Side-chain variants of a minibinder against a tetratricopeptide repeat protein

The target is a tetratricopeptide repeat protein from Carnobacteriaceae, or possibly one domain of it. Its binding site is mostly helical, with aromatic and aliphatic side chains lying among polar and charged ones.

Target sequence: MSEMKNEKAIIIPFIPTSDFYFQRGIKAFQKNDMTKAKEYLLRASTLSKTEEERIFALCQLAICHQQTGEFSESMEILEELIQSDGDIFPEAYYFQANNYAFLDELEKSLELVNQYLELEPDGDFTEEAESLKQVIEIEIKDY

Starting minibinder, 88 residues: SMSERRVRVSAAILIRQIKGALAKLGDKDLQKKFDAITKGTTKPDLKKLKAILKEAQERYGSIDQEDPLASATLIWNLRSLVKLREAS

Predicted starting complex, target first:
Amino acid sequence: MSEMKNEKAIIIPFIPTSDFYFQRGIKAFQKNDMTKAKEYLLRASTLSKTEEERIFALCQLAICHQQTGEFSESMEILEELIQSDGDIFPEAYYFQANNYAFLDELEKSLELVNQYLELEPDGDFTEEAESLKQVIEIEIKDY
Amino acid sequence: SMSERRVRVSAAILIRQIKGALAKLGDKDLQKKFDAITKGTTKPDLKKLKAILKEAQERYGSIDQEDPLASATLIWNLRSLVKLREAS
Repeated sequence: MSEMKNEKAIIIPFIPTSDFYFQRGIKAFQKNDMTKAKEYLLRASTLSKTEEERIFALCQLAICHQQTGEFSESMEILEELIQSDGDIFPEAYYFQANNYAFLDELEKSLELVNQYLELEPDGDFTEEAESLKQVIEIEIKDY
Repeated sequence: SMSERRVRVSAAILIRQIKGALAKLGDKDLQKKFDAITKGTTKPDLKKLKAILKEAQERYGSIDQEDPLASATLIWNLRSLVKLREAS
């Protein structure tokens, strides 16, 4: 009886993947190393092999920019995601609404919150978006 | 410098994100503590908020978290809310 194939010891070289860098980005984020977190999440987006991997890496990168006060960088990423993937990733509208709200641009924030709520009346961030909408409406009607 | 409106709106966003992260983590003890200090206000007591941040760091600050993203989101937003409260 012959063996089907010669069996070799398999040495699997370490090959960086999108997921490898994404996990490193999350760990750096946990350690408050935002410089490394942004670097790793950008690499994760570059190495992505699916649209889903690209979206998640870029979204987390935009959140890191938002959390470090880099609103222009965050808004640029989210605008691209809205334009390319807004139908399949409506969460980008909610995260962009947060950027405008942090910048006190409440009318633009409200427009984006309403777009998210129209697309996702029962989505992952619906309660947060409804809360933001209520807060904005109170603050705008302060006169 | 930040206006009072911008501070209120920023705090409201941070508070909602913290509540969402706590719900995702299923931490009912911290949920109750955080809900208690944020009830009816965007200006939670700073001493109690810092105590919650310390508890969150102890529970979720290690490397081997079941939900690393929710853990990081919780801690970062708590830090941000503390900084916002300290500045106001």

The binder's helix 1 lies against the target around Phe102 and Val135, while its helix 4 and a loop meet the region around Phe29 and Gln67. All structures and outcomes described here are predicted by a model, and none is measured in an experiment. Each variant makes one mutation in the parent, the best design so far, and replaces it only if predicted affinity is higher.

1. What does L14E, in the binder's helix 1, do to binding? Predicted affinity is far lower, and the parent stays. The binder's Leu14 rests against the ring of the target's Phe102. With Glu14 the binder cannot be placed reliably on the target, so there are no new contacts to inspect. The likely cause is the loss of hydrophobic packing, since a carboxylate prefers water to a nonpolar neighbor.

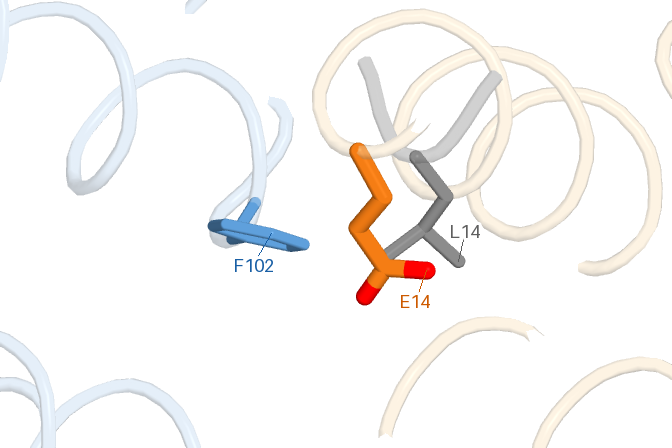
L14E is shown beside the target's Phe102, with the old side chain gray, the new one orange and target residues blue. Throughout, dashed lines are the polar contacts of just the one model drawn; the text follows the consensus of the predictions, so the two can differ.

2. How does R5N, near the start of helix 1, compare with the parent? It is predicted to diminish binding greatly and is dropped. The binder's Arg5 forms a salt bridge with the target's Asp104 and lies along its Leu106 and Glu139. The Asn5 variant has no dependable bound structure. Asparagine is short and neutral, so it probably supplies neither the charge nor the reach that this acidic patch calls for.

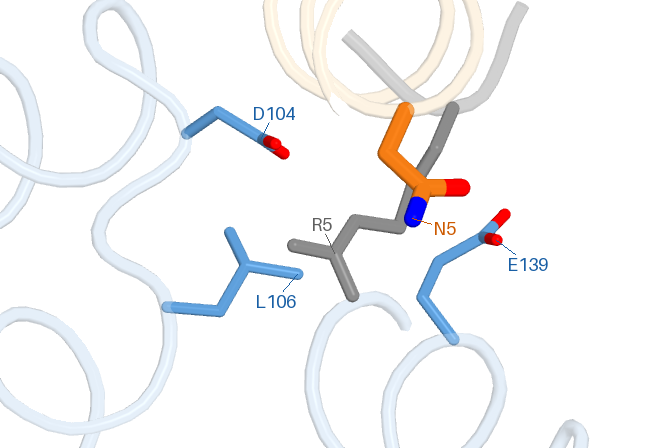
The R5N variant is laid onto the parent's pose, near the target's Asp104, Leu106 and Glu139.

3. What happens with R5L at the same position? Predicted affinity is again far lower, so Arg5 remains. Leucine could in principle pack against the target's Leu106 as the arginine's stem does, but it cannot pair with Asp104, and the model finds no convincing way to seat this variant. Nonpolar bulk alone appears to be a poor substitute for a long, positive side chain.

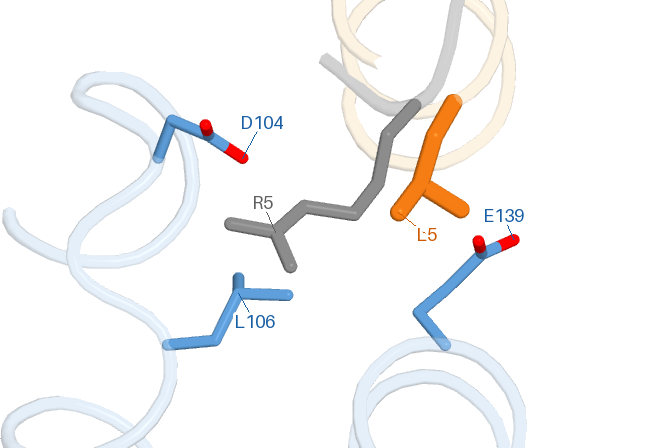
The R5L variant is superimposed on the parent's pose, with the target's Asp104, Leu106 and Glu139.

4. Where does N77H, in helix 4, rank? Its predicted affinity is about the same as the parent's, and it is not carried forward. The binder's Asn77 only grazes the target's Gln67, whereas His77 packs against that residue and hydrogen-bonds to it. The new bond may do little more than replace bonds that both groups would otherwise make with water.

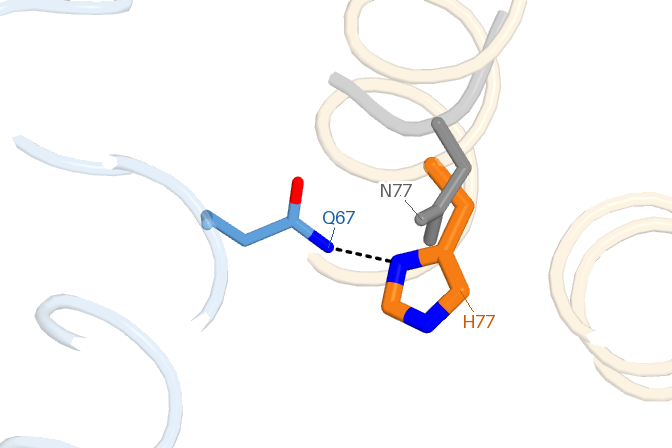
N77H is shown next to the target's Gln67.

5. What is the effect of I13S in helix 1? The mutation is predicted to diminish binding sharply, and the parent is kept. The binder's Ile13 sits against the target's Phe102 and Leu132, spanning nonpolar side chains that are far apart in sequence. With Ser13, no trustworthy complex emerges. Serine is small and polar, and presumably leaves this hydrophobic surface poorly covered.

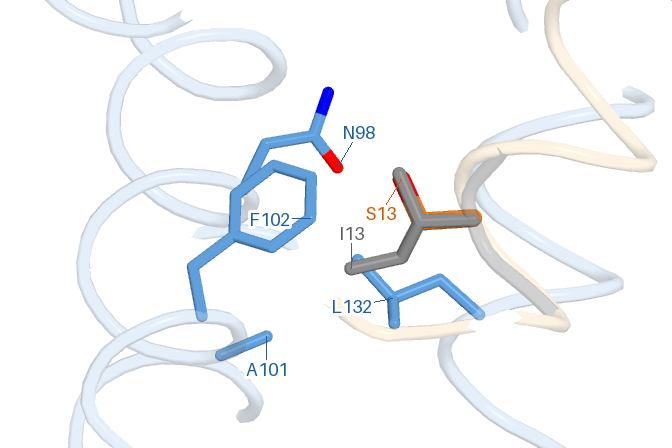
The I13S variant is laid onto the parent's pose, among the target's Asn98, Ala101, Phe102 and Leu132.

6. How does S10T, a turn earlier in helix 1, fare? Predicted affinity is essentially unchanged, so Ser10 stays. Serine and threonine both touch the target's Phe102, and the extra methyl group brings no new partner. Elsewhere, the binder's Ile63 gains contact with the target's Lys27, while the binder's Gln17 loses its hydrogen bond to the target's Tyr94. These shifts may cancel, or each may matter little.

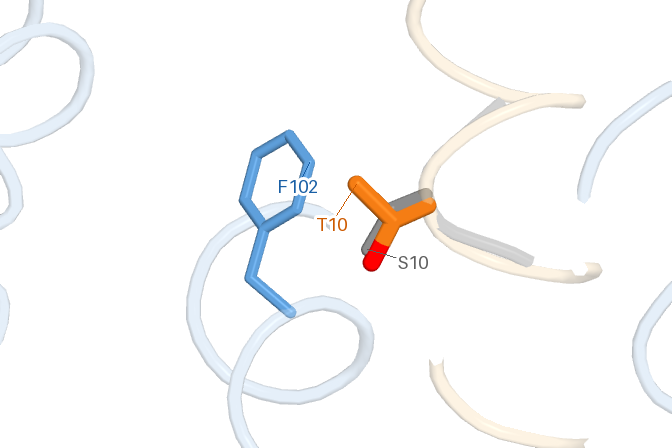
S10T appears beside the target's Phe102.

7. What does I63D, in a binder loop, do to binding? Predicted affinity is far higher, and this variant becomes the parent. The binder's Ile63 simply leans on the target's Lys31, whereas Asp63 forms a salt bridge with it. The gain most likely comes from giving the lysine's positive tip an oppositely charged partner, which a hydrocarbon side chain cannot be.

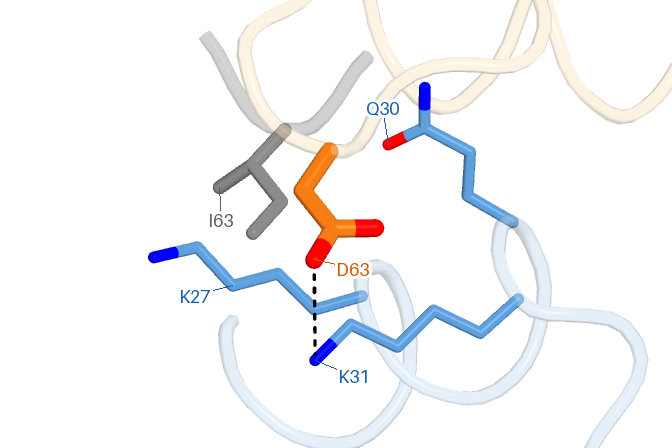
I63D is shown with the target's Lys27, Gln30 and Lys31.

8. With Asp63 in place, what follows from A23K in helix 1? Predicted affinity holds about level, and the mutation is left behind. The binder's Ala23 has no lasting contact with the target, while Lys23 reaches the target's Glu127 to form a salt bridge. The binder's Ile13 also picks up the target's Ala101. A charge pair at the rim of an interface may only just repay the cost of restraining a flexible lysine and displacing water.

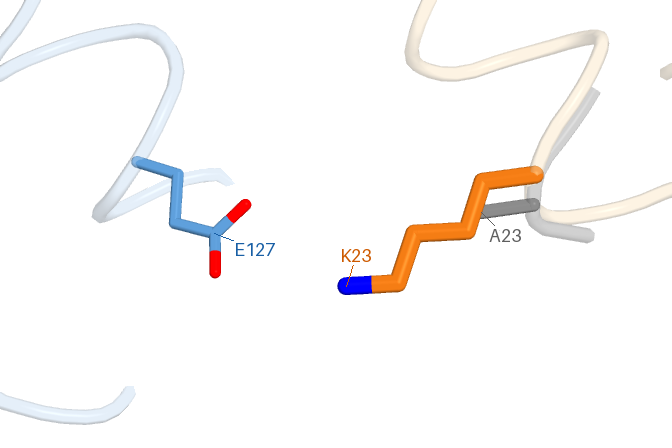
A23K is drawn with the target's Glu127.

9. How does A72W in helix 4 compare? It is predicted to diminish binding, so Ala72 is retained. The alanine fits against the target's Phe29 and Gln30. Trp72 keeps Phe29, loses Gln30 and reaches the target's own Ile63, which is distinct from binder position 63. A plausible reading is that the helix passes close to the target here, where a methyl group fits more easily than a large indole ring.

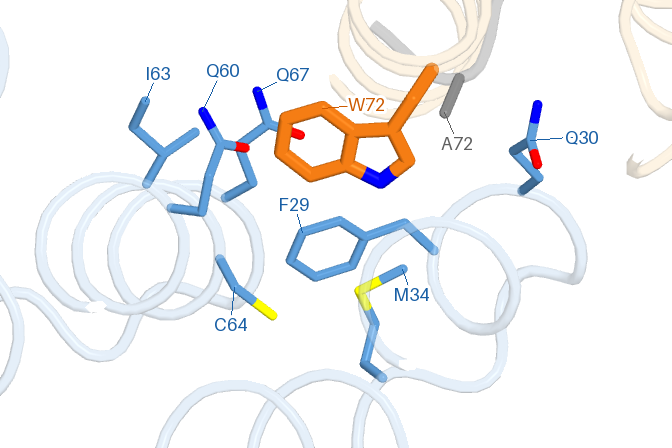
A72W is shown among the target's Phe29, Gln30, Met34, Gln60, Ile63, Cys64 and Gln67.

10. What comes of R6S in helix 1? There is no appreciable change in predicted affinity, and the parent stands. The binder's Arg6 hydrogen-bonds to the backbone of the target's Phe102 and lies against Phe102, Leu103 and Asp104. Ser6 touches only Asp104, while the binder's Arg79 gains a hydrogen bond to the target's Asn32. That bond might compensate, or Arg6 may contribute less than its contacts suggest; the structures do not settle which.

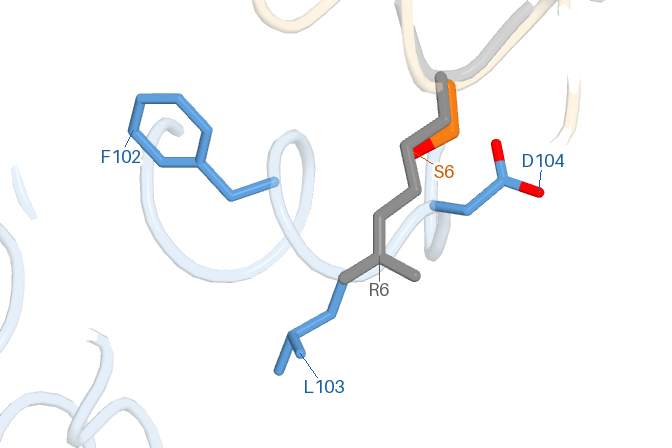
R6S appears with the target's Phe102, Leu103 and Asp104.

11. What is the result of L14A in helix 1? Predicted affinity is far lower, and Leu14 stays. The leucine reaches the target's Phe102, but Ala14 makes no persistent contact with the target. Alanine adds no charge and suits a helix, so this variant helps to interpret L14E. What both mutations remove is a large nonpolar side chain, which probably secures Phe102 and may also support the binder's own fold.

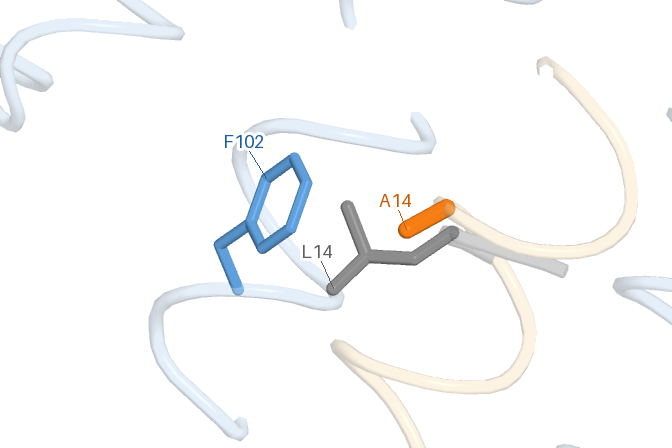
L14A is shown beside the target's Phe102.

12. Where does R79N, in helix 4, rank? It is predicted to leave binding much as it is, and is not adopted. In the parent, the binder's Arg79 merely brushes the target's Asn32, and Asn79 has no stable contact across the interface. There seems to be little to lose at this peripheral position.

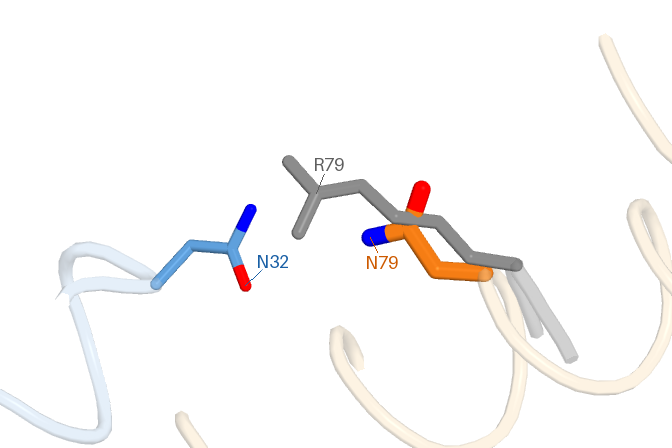
R79N is drawn near the target's Asn32.

13. How does the design respond to R5E in helix 1? The mutation is predicted to diminish binding severely and is discarded. Arg5's salt bridge to the target's Asp104 and its packing along Leu106 and Glu139 give way to a complex too uncertain to interpret. Glu5 would probably be repelled by the two acidic residues. Since neutral asparagine and leucine also fare far worse, however, the loss of arginine is the explanation that covers all three.

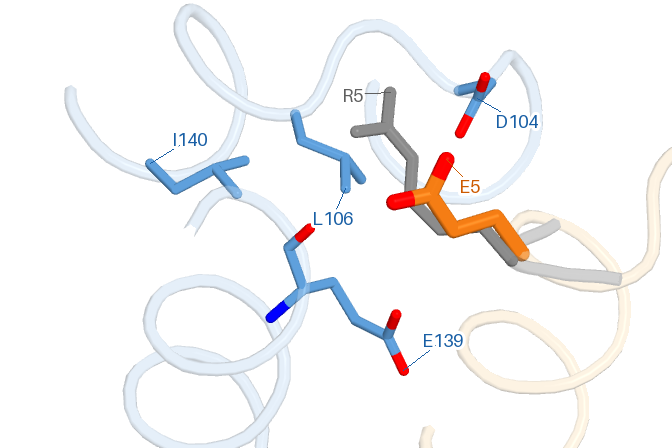
The R5E variant is laid onto the parent's pose, with the target's Asp104, Leu106, Glu139 and Ile140.

14. What does D63Y do in the binder's loop? Predicted affinity is lower, so the parent keeps Asp63. The salt bridge to the target's Lys31 disappears, and Tyr63 lies against the target's Lys27 instead. The binder's Pro68 also comes into contact with the target's Ile26. This added packing apparently cannot make up for the charge pair, in line with the weaker prediction for uncharged isoleucine here.

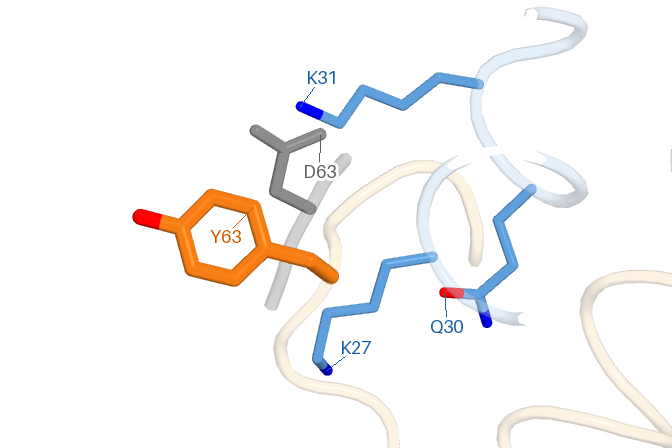
D63Y is shown with the target's Lys27, Gln30 and Lys31.

15. And what of D63E at the same loop position? The variant and the parent have similar predicted affinity, and Asp63 stays. Glu63 preserves the salt bridge to the target's Lys31 and also packs along that lysine. With both acids ranking above isoleucine and tyrosine, negative charge seems to matter more than exact side-chain length.

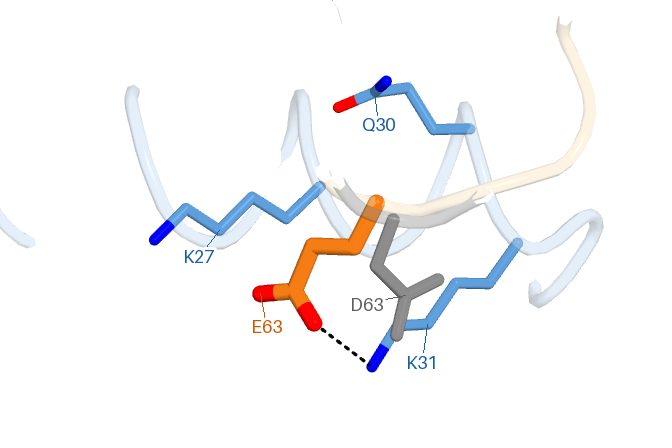
D63E appears alongside the target's Lys27, Gln30 and Lys31.

16. How does R16I in helix 1 compare with the parent? It is predicted to boost binding and is carried forward. The binder's Arg16 rests on the target's Glu128 and Ser131 without forming a salt bridge. Ile16 keeps both contacts and adds the target's Leu132, while the binder's Ile13 trades Leu132 for Ala101. Farther away, the binder's Trp76 gains a hydrogen bond to the backbone of the target's Gln67 and loses touch with Phe29. A compact nonpolar side chain probably suits the surface by Leu132 better, although the other shifts may contribute.

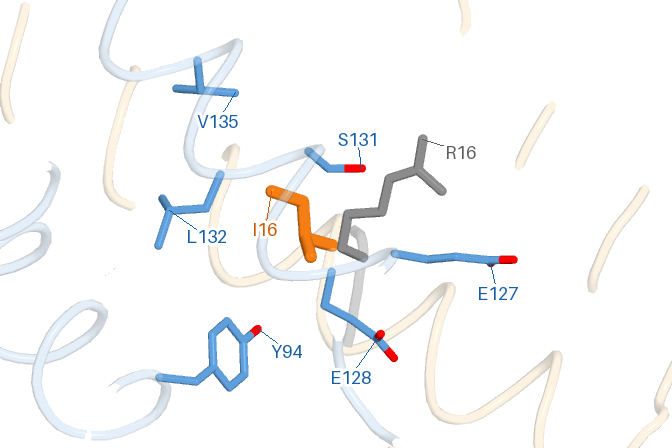
R16I is shown among the target's Tyr94, Glu127, Glu128, Ser131, Leu132 and Val135.

The best design overall carries I63D and R16I. Its interface is modelled with confidence, and its predicted affinity is far higher than that of the starting design.

Final sequence: SMSERRVRVSAAILIIQIKGALAKLGDKDLQKKFDAITKGTTKPDLKKLKAILKEAQERYGSDDQEDPLASATLIWNLRSLVKLREAS

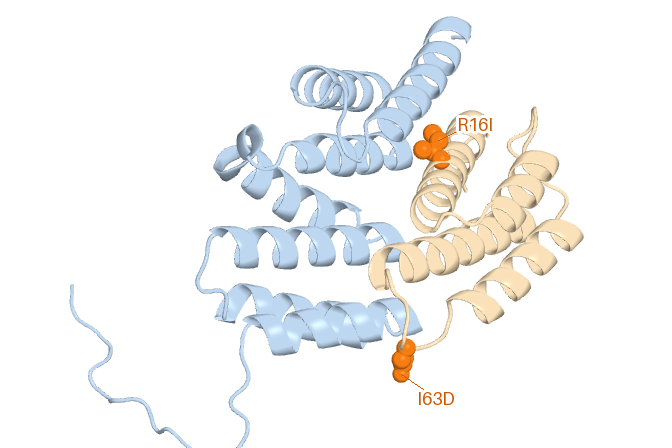
The whole final complex is shown with the target pale blue, the binder pale orange and the side chains that differ from the start as orange spheres.

For this target, the predictions favor a binder whose helix 1 presents a substantial hydrophobic face, with Ile13 and Leu14 against the target's Phe102 and Ile16 against its Leu132. They also favor two charge pairs: arginine at binder position 5 for the target's Asp104, and aspartate or glutamate at binder position 63 for its Lys31. On helix 4, small Ala72 is preferred to tryptophan beside the target's Phe29 and Gln30. The binder's Trp76 packs broadly around the target's Gln67, though no variant tests its importance.

The predictions argue against a shorter neutral or acidic residue at binder position 5, the small or polar replacements tried at 13 and 14, an uncharged residue at 63, and great bulk at 72. They are indifferent to the mutations tried at 6, 10, 23, 77 and 79, even where these add a hydrogen bond or salt bridge, so a new contact alone is no assurance of higher predicted affinity.